# Fitting a nanobody to SepF

How does a binder hold a surface that mixes charge with grease? This site on SepF, a cell division protein from an archaeon of the Candidatus Altiarchaeales, sets lysines, arginines and aspartates among hydrophobic side chains. Charged groups that give up water need new partners, while nonpolar ones need a matching shape.

Target sequence: MGVLDIFSGGKPGREEEIDINEFLEGISHVDEDTAKAWVEVMKLERAEDVDSITSKLEANNIVVIDISPMLKNKEGIKKSVMELKKVCLEIDGDIGRVSSHQIIAVPEGMRVRKS

Starting nanobody: EVQLQASGGGFVQPGGSLRLSCAASGYTLSRDDMGWFRQAPGKEREFVSAISRYDPSDTYYADSVKGRFTISRDNSKNTVYLQMNSLRAEDTATYYCAPGLEGWDPYDEDDYLYWGQGTQVTVSS

Folding the sequences together gives this model.
């Protein structure tokens, strides 16, 4: 950083579009986080939460779902799981149980199995 | 629309055999663990047998049917079978099949998602 930059009153708006850009294309590839997908950890507290979970699956993410908030409502859990299973089948994903209180839904091309 | 159809029931004398089939339309059974349950009049539905979606040797049986009943699946026909041998009067019931999710408790009917129509098995001399 040159002295001139300091005296010019802070940052010039830097879009130096440089930007000469491919000369500096190494910079253009610097991402903060390049995850291909996320494992989302969510709760099933009410029927409407299926919509939020579905959005994550359609965005190609894995969702781990804590069903403990609904344990006293077994029919509500079954209904929500059937809706999620329908979504998973439509996107060629899968859904399965990983523990007494946790279900996992996976996007296209993935399957759940017990080893 | 998903439809599960259990079939193969009928009248049989004690010691006889029957083979039940569970087939689905609009649903691929090979993607689920599958279970058989039965219900006699005036009694609660009870577990009979279950089979894993990935390992056909991973099977489960109620104590009352072990050694007499064999569950199997043929994924090419989208069908699950229950071979019932050495039938007894106490096996008289309506038999139902149902899908569960991977990792489901095979013995707990509350862990099965959907129930189709049953098929009647009557064992009487």
């Amino acid at each position: 950083m040159g002295v001139l930059d300091i005296f010019s009153g802070g940052k010039p708006g830097r879009e130096e579009e440089i930007d000469i850009n491919e000369f500096l294309e190494g910079i253009s590839h610097v991402d903060e986080d390049t995850a291909k997908a996320w494992v989302e950890v969510m709760k099933l507290e009410r029927a409407e939460d299926v919509d939020s979970i579905t959005s994550k699956l359609e965005a190609n993410n894995i969702v781990v779902i804590d069903i403990s908030p609904m344990l006293k409502n077994k029919e509500g859990i079954k209904k929500s799981v059937m809706e999620l299973k329908k979504v998973c089948l439509e996107i060629d994903g899968d859904i399965g149980r990983v523990s007494s209180h946790q279900i996992i839904a996976v996007p296209e091309g993935m399957r759940v199995r017990k080893s | 629309e998903v439809q599960l159809q259990a079939s193969g029931g009928g009248f049989v004398q004690p010691g006889g055999s029957l083979r039940l089939s569970c087939a689905a339309s609009g649903y691929t059974l090979s993607r689920d663990d599958m279970g058989w349950f039965r219900q006699a009049p005036g009694k609660e539905r009870e577990f009979v047998s279950a089979i894993s979606r990935y390992d056909p040797s991973d099977t489960y049986y109620a104590d009352s049917v072990k050694g007499r009943f064999t569950i199997s699946r043929d994924n090419s026909k989208n069908t699950v079978y229950l071979q019932m041998n050495s039938l007894r009067a106490e096996d008289t019931a309506t038999y139902y099949c149902a899908p569960g999710l991977e990792g489901w408790d095979p013995y707990d009917e509350d862990d099965y998602l959907y129930w189709g129509q049953g098929t009647q098995v009557t064992v009487s001399s």

All structures here are models, and effects on binding are predicted from them, not measured. Residues are numbered sequentially along each chain, not by an antibody scheme. Each candidate makes a replacement in one of the nanobody's binding loops (CDR1, CDR2 or CDR3) and is compared with the parent, the best design so far.

## D110P

Problem: What happens when a CDR3 aspartate becomes a rigid proline?

Solution: D110P is predicted to be deleterious. Binder D110 forms a salt bridge with K74 on a target helix, whereas the candidate has no reliable pose. Either the missing charge or the constrained backbone could be responsible.

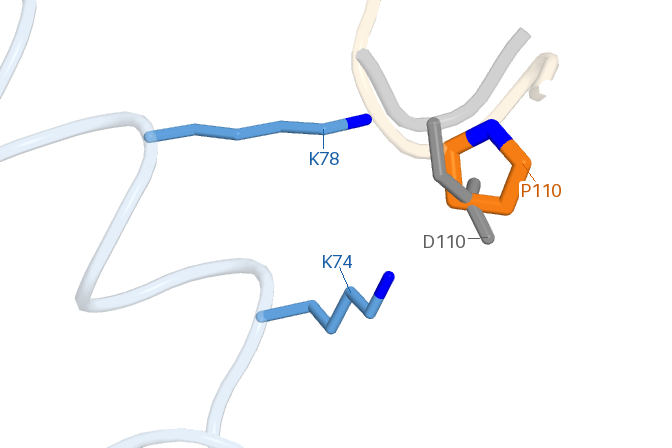
D110P near target K74 and K78, with the old side chain gray, the new one orange and target residues blue. Each close-up shows one of several predicted models, with close polar atoms joined by dashes; the description keeps to bonds found in a majority of the models.

## L101A

Problem: How does CDR3 respond when a leucine is trimmed to alanine?

Solution: L101A is expected to hurt. The leucine rests against V81 on the target's helical surface, and with alanine the model cannot place the binder confidently. A methyl group probably covers too little hydrophobic surface.

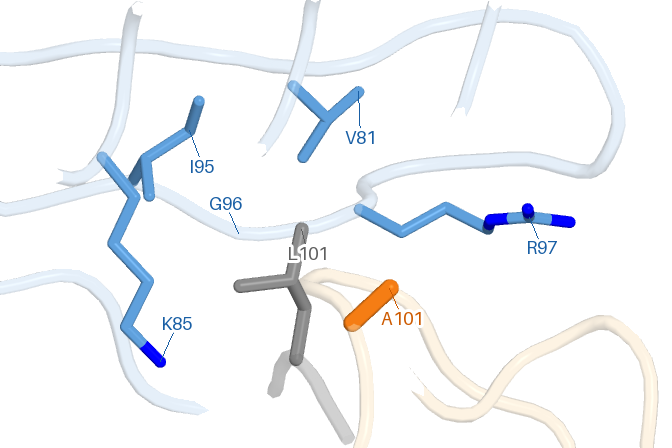
L101A laid onto the parent's pose, near target V81, K85 and I95.

## R53W

Problem: What follows from putting tryptophan in place of a CDR2 arginine?

Solution: R53W is predicted to diminish binding sharply. Binder R53 makes a salt bridge with target D94 and a hydrogen bond to the backbone of target V112. The candidate's pose is uncertain, but a bulky, uncharged ring seems ill suited to these polar partners.

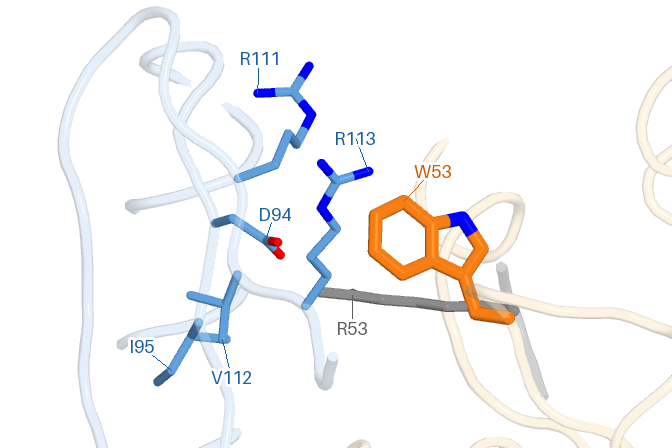
R53W laid onto the parent's pose, near target D94 and V112.

## R53F

Problem: How does the smaller aromatic phenylalanine fare at this CDR2 position?

Solution: R53F underperforms in silico. The arginine's links to target D94 and V112 vanish, and the ring finds no consistent partner. Phenylalanine offers neither charge nor a side-chain hydrogen-bond donor, which likely explains the loss.

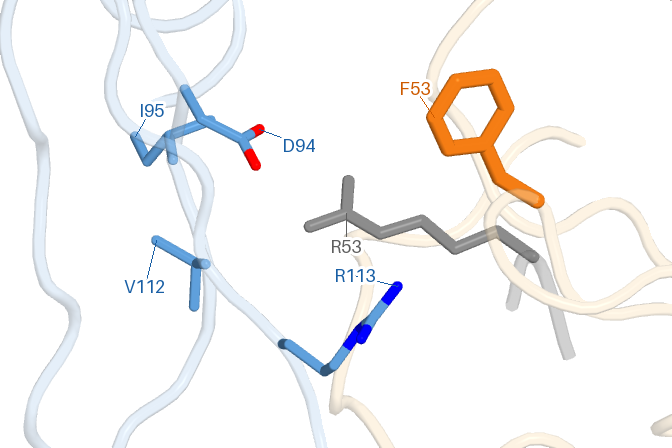
R53F near target D94, I95 and V112.

## L101I

Problem: Does it matter whether this CDR3 residue is leucine or its isomer?

Solution: L101I is predicted to be harmful. Isoleucine keeps the contact with target V81 and also reaches target R97, so the contacts do not explain the decline. Branching nearer the backbone may suit the loop less well.

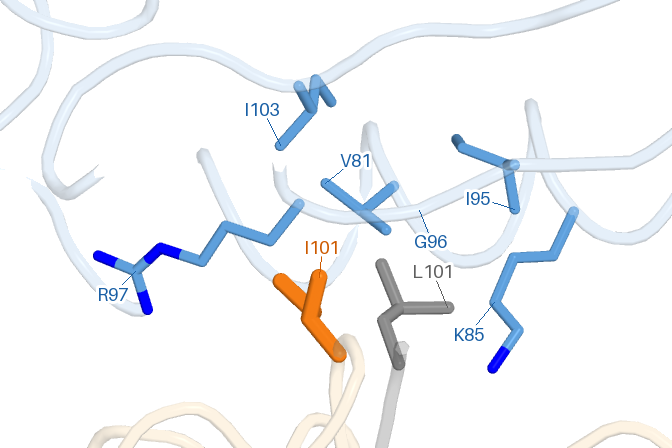
L101I near target V81 and R97.

## Y54R

Problem: What does exchanging a CDR2 tyrosine for arginine do?

Solution: Y54R is predicted to be neutral, and the parent stays. The tyrosine lies against target loop residues V112 and R113. Arginine retains only the latter contact and brings like charges together, while binder L101 gains contact with target G96. These changes may roughly cancel.

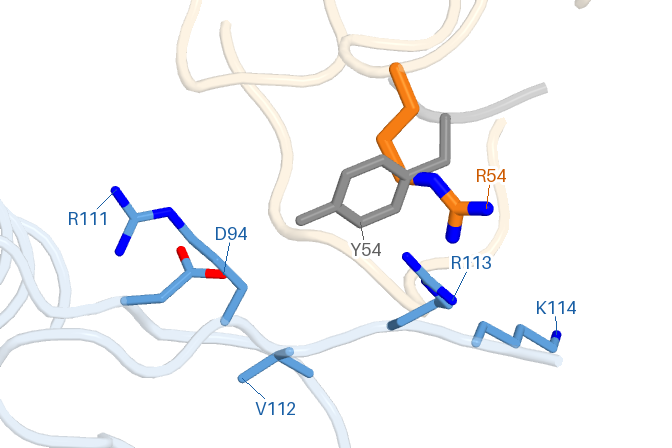
Y54R near target V112, R113 and K114.

## D32S

Problem: What if a CDR1 aspartate becomes a small, uncharged serine?

Solution: D32S is predicted to boost binding and becomes the parent. The aspartate's salt bridge with target K85 gives way to a glancing contact, and the pose shifts. Binder Y54 now reaches target K114, L101 reaches target M82, and W104 reaches target I77, although Y27 and E102 lose some contacts. The new packing may be worth more than the ion pair.

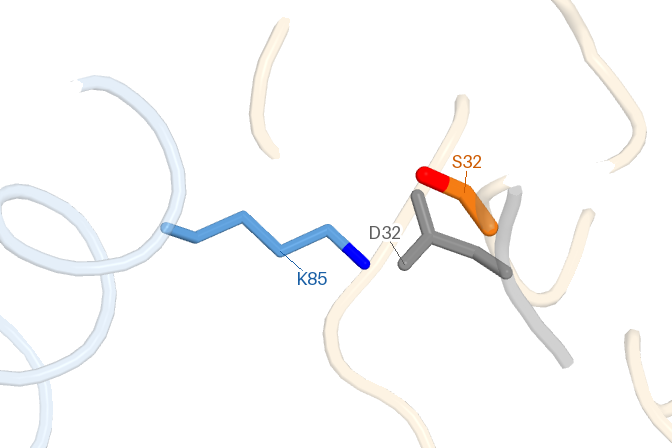
D32S beside target K85.

## Y54L

Problem: How does an aliphatic leucine compare with the CDR2 tyrosine?

Solution: Y54L is expected to hurt. Tyrosine spans target R113 and K114, but leucine touches only R113. The pose moves, restoring some older contacts while separating binder L101 from target M82 and binder W104 from target I77. The ring's breadth may help hold this parent's arrangement.

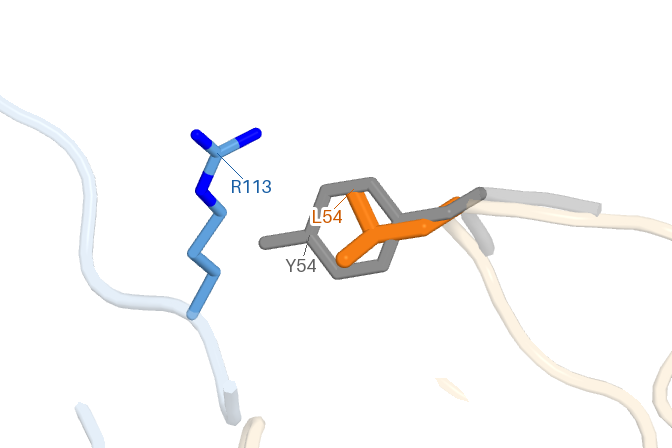
Y54L near target R113, with the parent laid onto the new pose.

## T28V

Problem: What is the effect of swapping a CDR1 threonine's hydroxyl for a methyl?

Solution: T28V is predicted to be harmless, but without a gain it is not kept. Neither residue contacts the target consistently, so this similarly sized replacement probably leaves the interface undisturbed.

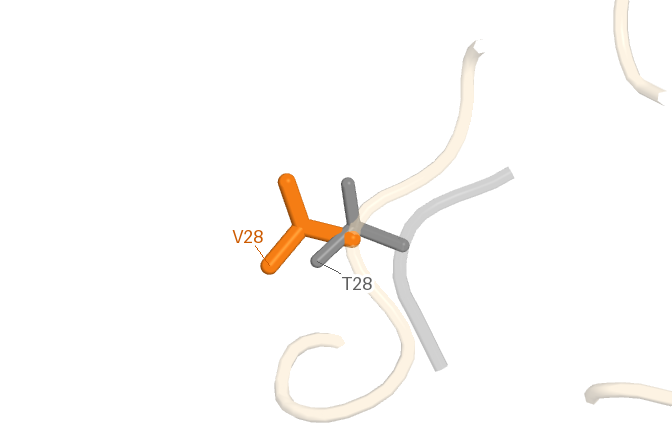
T28V, with no target residue close enough to draw.

## R53K

Problem: Are arginine and lysine interchangeable in CDR2?

Solution: R53K underperforms in silico. Lysine preserves the salt bridge with target D94 and avoids the arginine's close approach to positive target K85, and binder S32 gains a hydrogen bond to that K85. The contacts therefore do not explain the result, though arginine's longer reach and flat guanidinium group may matter.

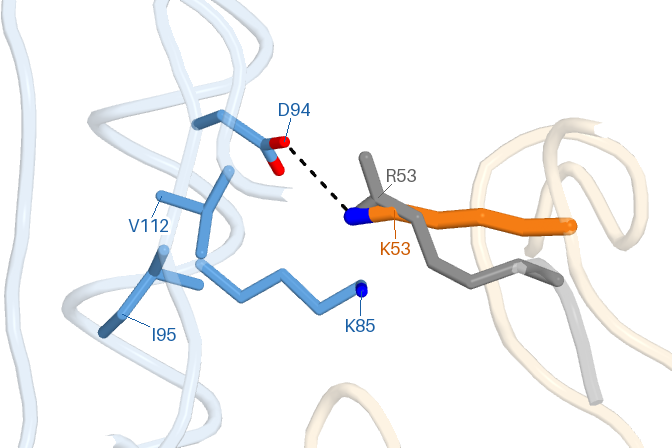
R53K near target K85 and D94.

## E102D

Problem: What comes of shortening a CDR3 glutamate by one methylene?

Solution: E102D is predicted to be beneficial and is carried forward. The glutamate touches target G96 and pairs with target K114. Aspartate pairs with target K85 instead, keeping the hydrogen bond to the backbone of target R97. Binder R53 also gains a hydrogen bond to the backbone of target I95, and Y54 contacts target V112. The shorter acid may let both loops settle more snugly.

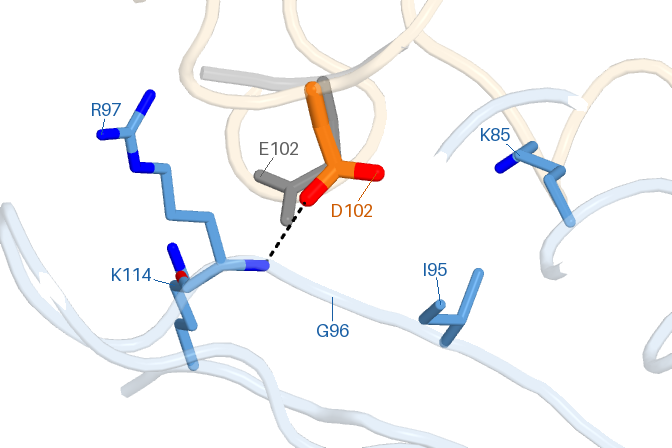
E102D near target K85, R97 and K114.

## L113W

Problem: How does tryptophan serve in place of a leucine late in CDR3?

Solution: L113W is predicted to be strongly deleterious. In this parent, the leucine lies along target K85 and K86. Tryptophan meets target M82 and L89 instead, and binder Y114 loses its contact with target K86. Despite finding hydrophobic partners, the large ring may crowd the helix.

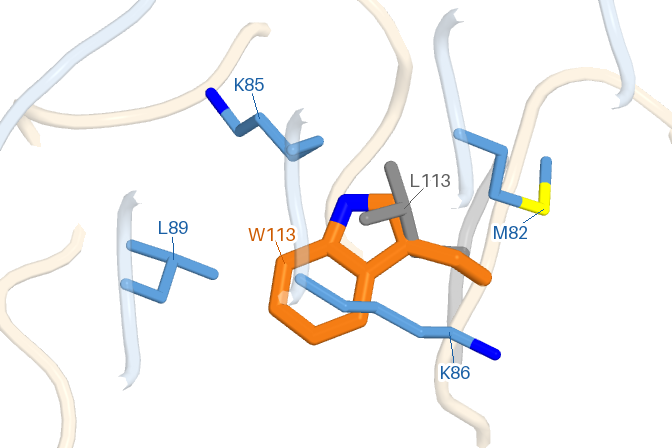
L113W near target M82, K85, K86 and L89.

## Y54G

Problem: What happens if the CDR2 tyrosine gives up its side chain entirely?

Solution: Y54G is expected to hurt badly. Tyrosine now covers target V112, R113 and K114, while glycine holds none of them. As the pose shifts, binder D110 gains a salt bridge with target K74, but R53 loses its bond to target I95 and L101 leaves target M82. The ring appears to brace more than its own patch.

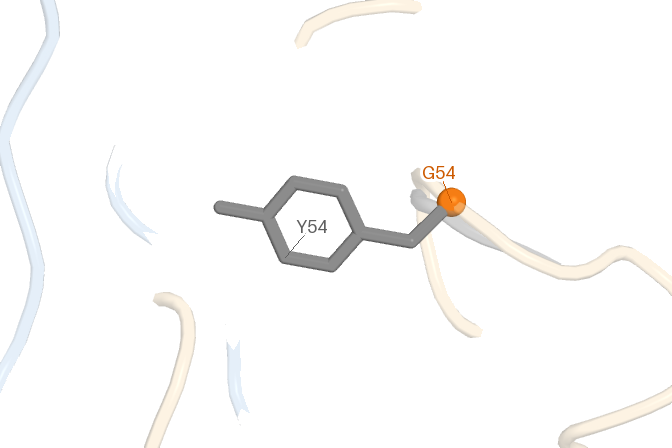
Y54G with the parent laid onto the new pose, and no target residue close enough to draw.

## G103I

Problem: How does a branched isoleucine fare where CDR3 has a flexible glycine?

Solution: G103I outperforms the parent in silico and replaces it. Glycine's backbone hydrogen-bonds to target R97, whereas isoleucine makes no persistent contact. Elsewhere, binder L101 gains target L89 and I95, and the D102 backbone bonds to target K85, while R31 loses several contacts. The benefit may be indirect, through a reshaped or stiffer loop.

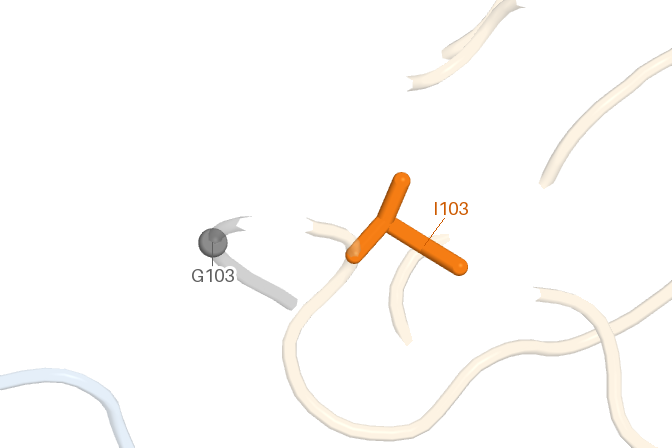
G103I with the parent laid onto the new pose, and no target residue close enough to draw.

## L113Y

Problem: What does tyrosine do in place of the late CDR3 leucine?

Solution: L113Y is predicted to diminish binding greatly. Leucine now touches target M82 and L89, but tyrosine keeps only M82. Binder L101 exchanges target L89 and I95 for V81, and new CDR1 hydrogen bonds to target K85 evidently do not compensate. As with tryptophan, bulk is a plausible cause.

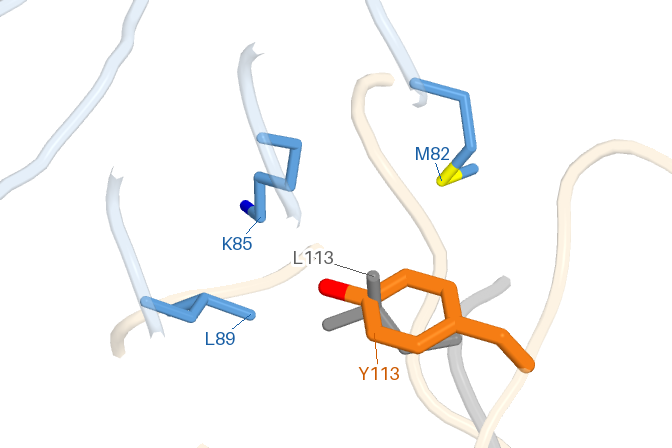
L113Y near target M82, K85 and L89.

## Y54R in the current parent

Problem: How does arginine at this CDR2 position behave alongside D32S/E102D/G103I?

Solution: This time Y54R is predicted to be very harmful. Tyrosine's contacts with target V112, R113 and K114 shrink to a brush with K114. Binder R31 gains contacts, but W104 loses target I67 and I77, and R53 loses its bond to target I95. Since this replacement was neutral earlier, the present arrangement seems more dependent on the ring.

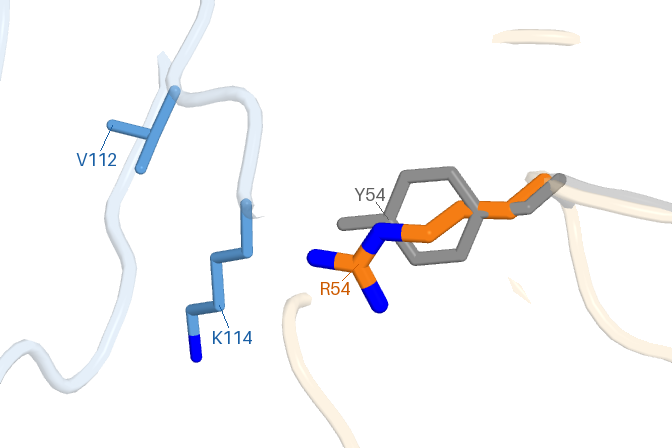
Y54R near target V112 and K114, with the parent laid onto the new pose.

## L101E

Problem: With target lysines nearby, how does glutamate compare with this CDR3 leucine?

Solution: L101E is predicted to be severely deleterious. Leucine nestles against target K85, L89 and I95, its backbone hydrogen-bonded to K85. Glutamate yields no trustworthy pose. Pushing a carboxylate into this largely nonpolar spot would probably carry a high cost in lost hydration.

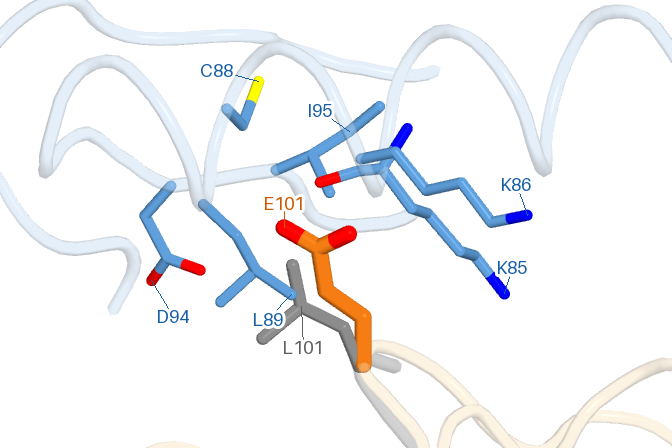
L101E laid onto the parent's pose, near target K85, L89 and I95.

## L113A

Problem: What results when the late CDR3 leucine is cut back to alanine?

Solution: L113A is expected to help and is kept. Alanine retains target M82 but gives up target L89, and the pose shifts. Binder R31 trades its salt bridge with target D92 for one with D94 and regains target K85 and L89, while Y27 and L101 shed some contacts. Less bulk may let the binder seat better, consistent with both aromatic results here.

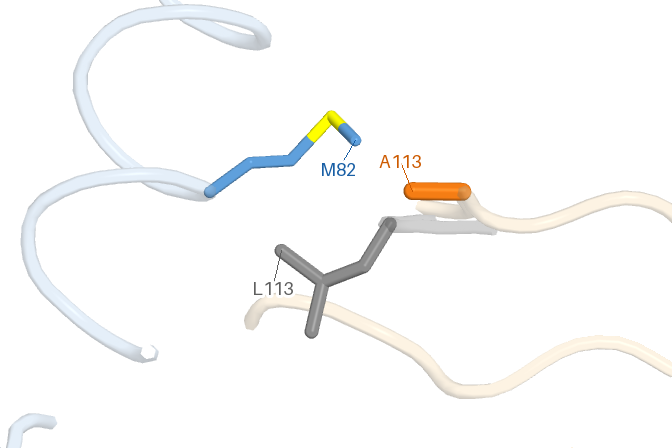
L113A beside target M82, with the parent laid onto the new pose.

## S32G

Problem: What if the CDR1 serine is reduced to glycine?

Solution: S32G underperforms by a wide margin in silico. In this parent, serine hydrogen-bonds to target K85, which glycine only grazes. Binder Y27 and I103 gain contacts, while D102 stops leaning on target R97. The lost hydroxyl and added flexibility may both count, though aspartate's showing suggests that not every partner for the lysine suits equally well.

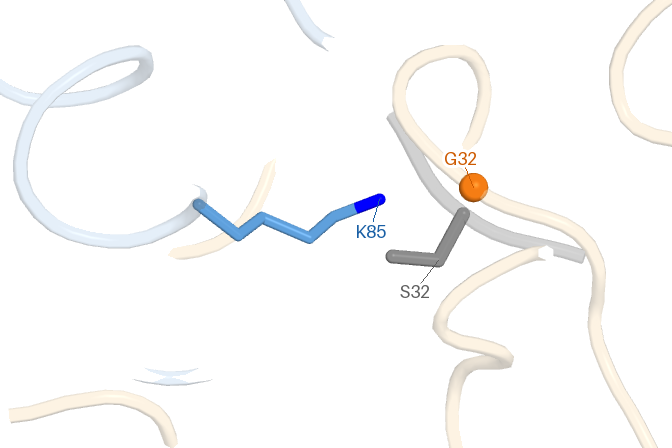
S32G beside target K85.

## What this target wants

The best design carries D32S/E102D/G103I/L113A. It has a confidently modelled interface and far outperforms the starting nanobody in silico.

Final sequence: EVQLQASGGGFVQPGGSLRLSCAASGYTLSRSDMGWFRQAPGKEREFVSAISRYDPSDTYYADSVKGRFTISRDNSKNTVYLQMNSLRAEDTATYYCAPGLDIWDPYDEDDYAYWGQGTQVTVSS

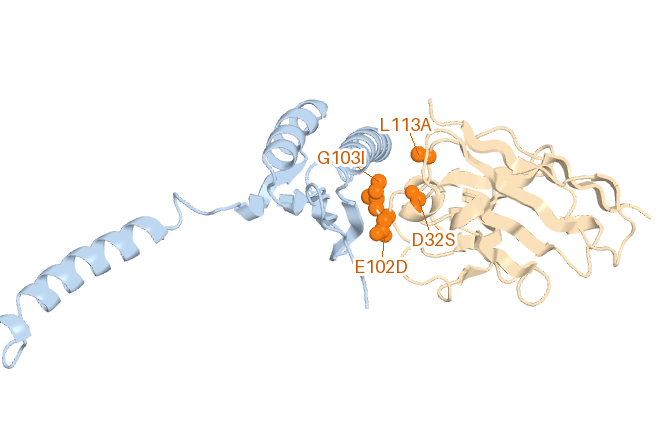
The final complex, with the target pale blue, the binder pale orange and side chains that differ from the start as orange spheres.

In CDR1 and CDR2, the predictions favor a small, neutral hydrogen-bonding residue at binder position 32, facing target K85. They favor arginine at 53, which shares target D94 with binder R31 and bonds to the backbone of target I95. At 54 they favor tyrosine's broad ring across target V112, R113 and K114.

In CDR3, they favor leucine at 101 and a small alanine at 113, both beside target M82. A short acid suits 102, where it finally pairs with target K114. Isoleucine suits 103, coming to rest on target I77 and V81. Binder W104, though never varied, covers target I67, L71, K74 and I77. Acids complete the modelled interface, with binder D105 meeting target R97, and D108 and D110 meeting target K74.

The predictions discourage aromatics at binder positions 53 and 113, glycine at 32 and 54, and proline at 110. Shrinking or charging position 101 is also disfavored, as are even the conservative R53K and L101I. Overall, they favor side chains whose size and shape suit the whole pose, even at the price of an individual salt bridge.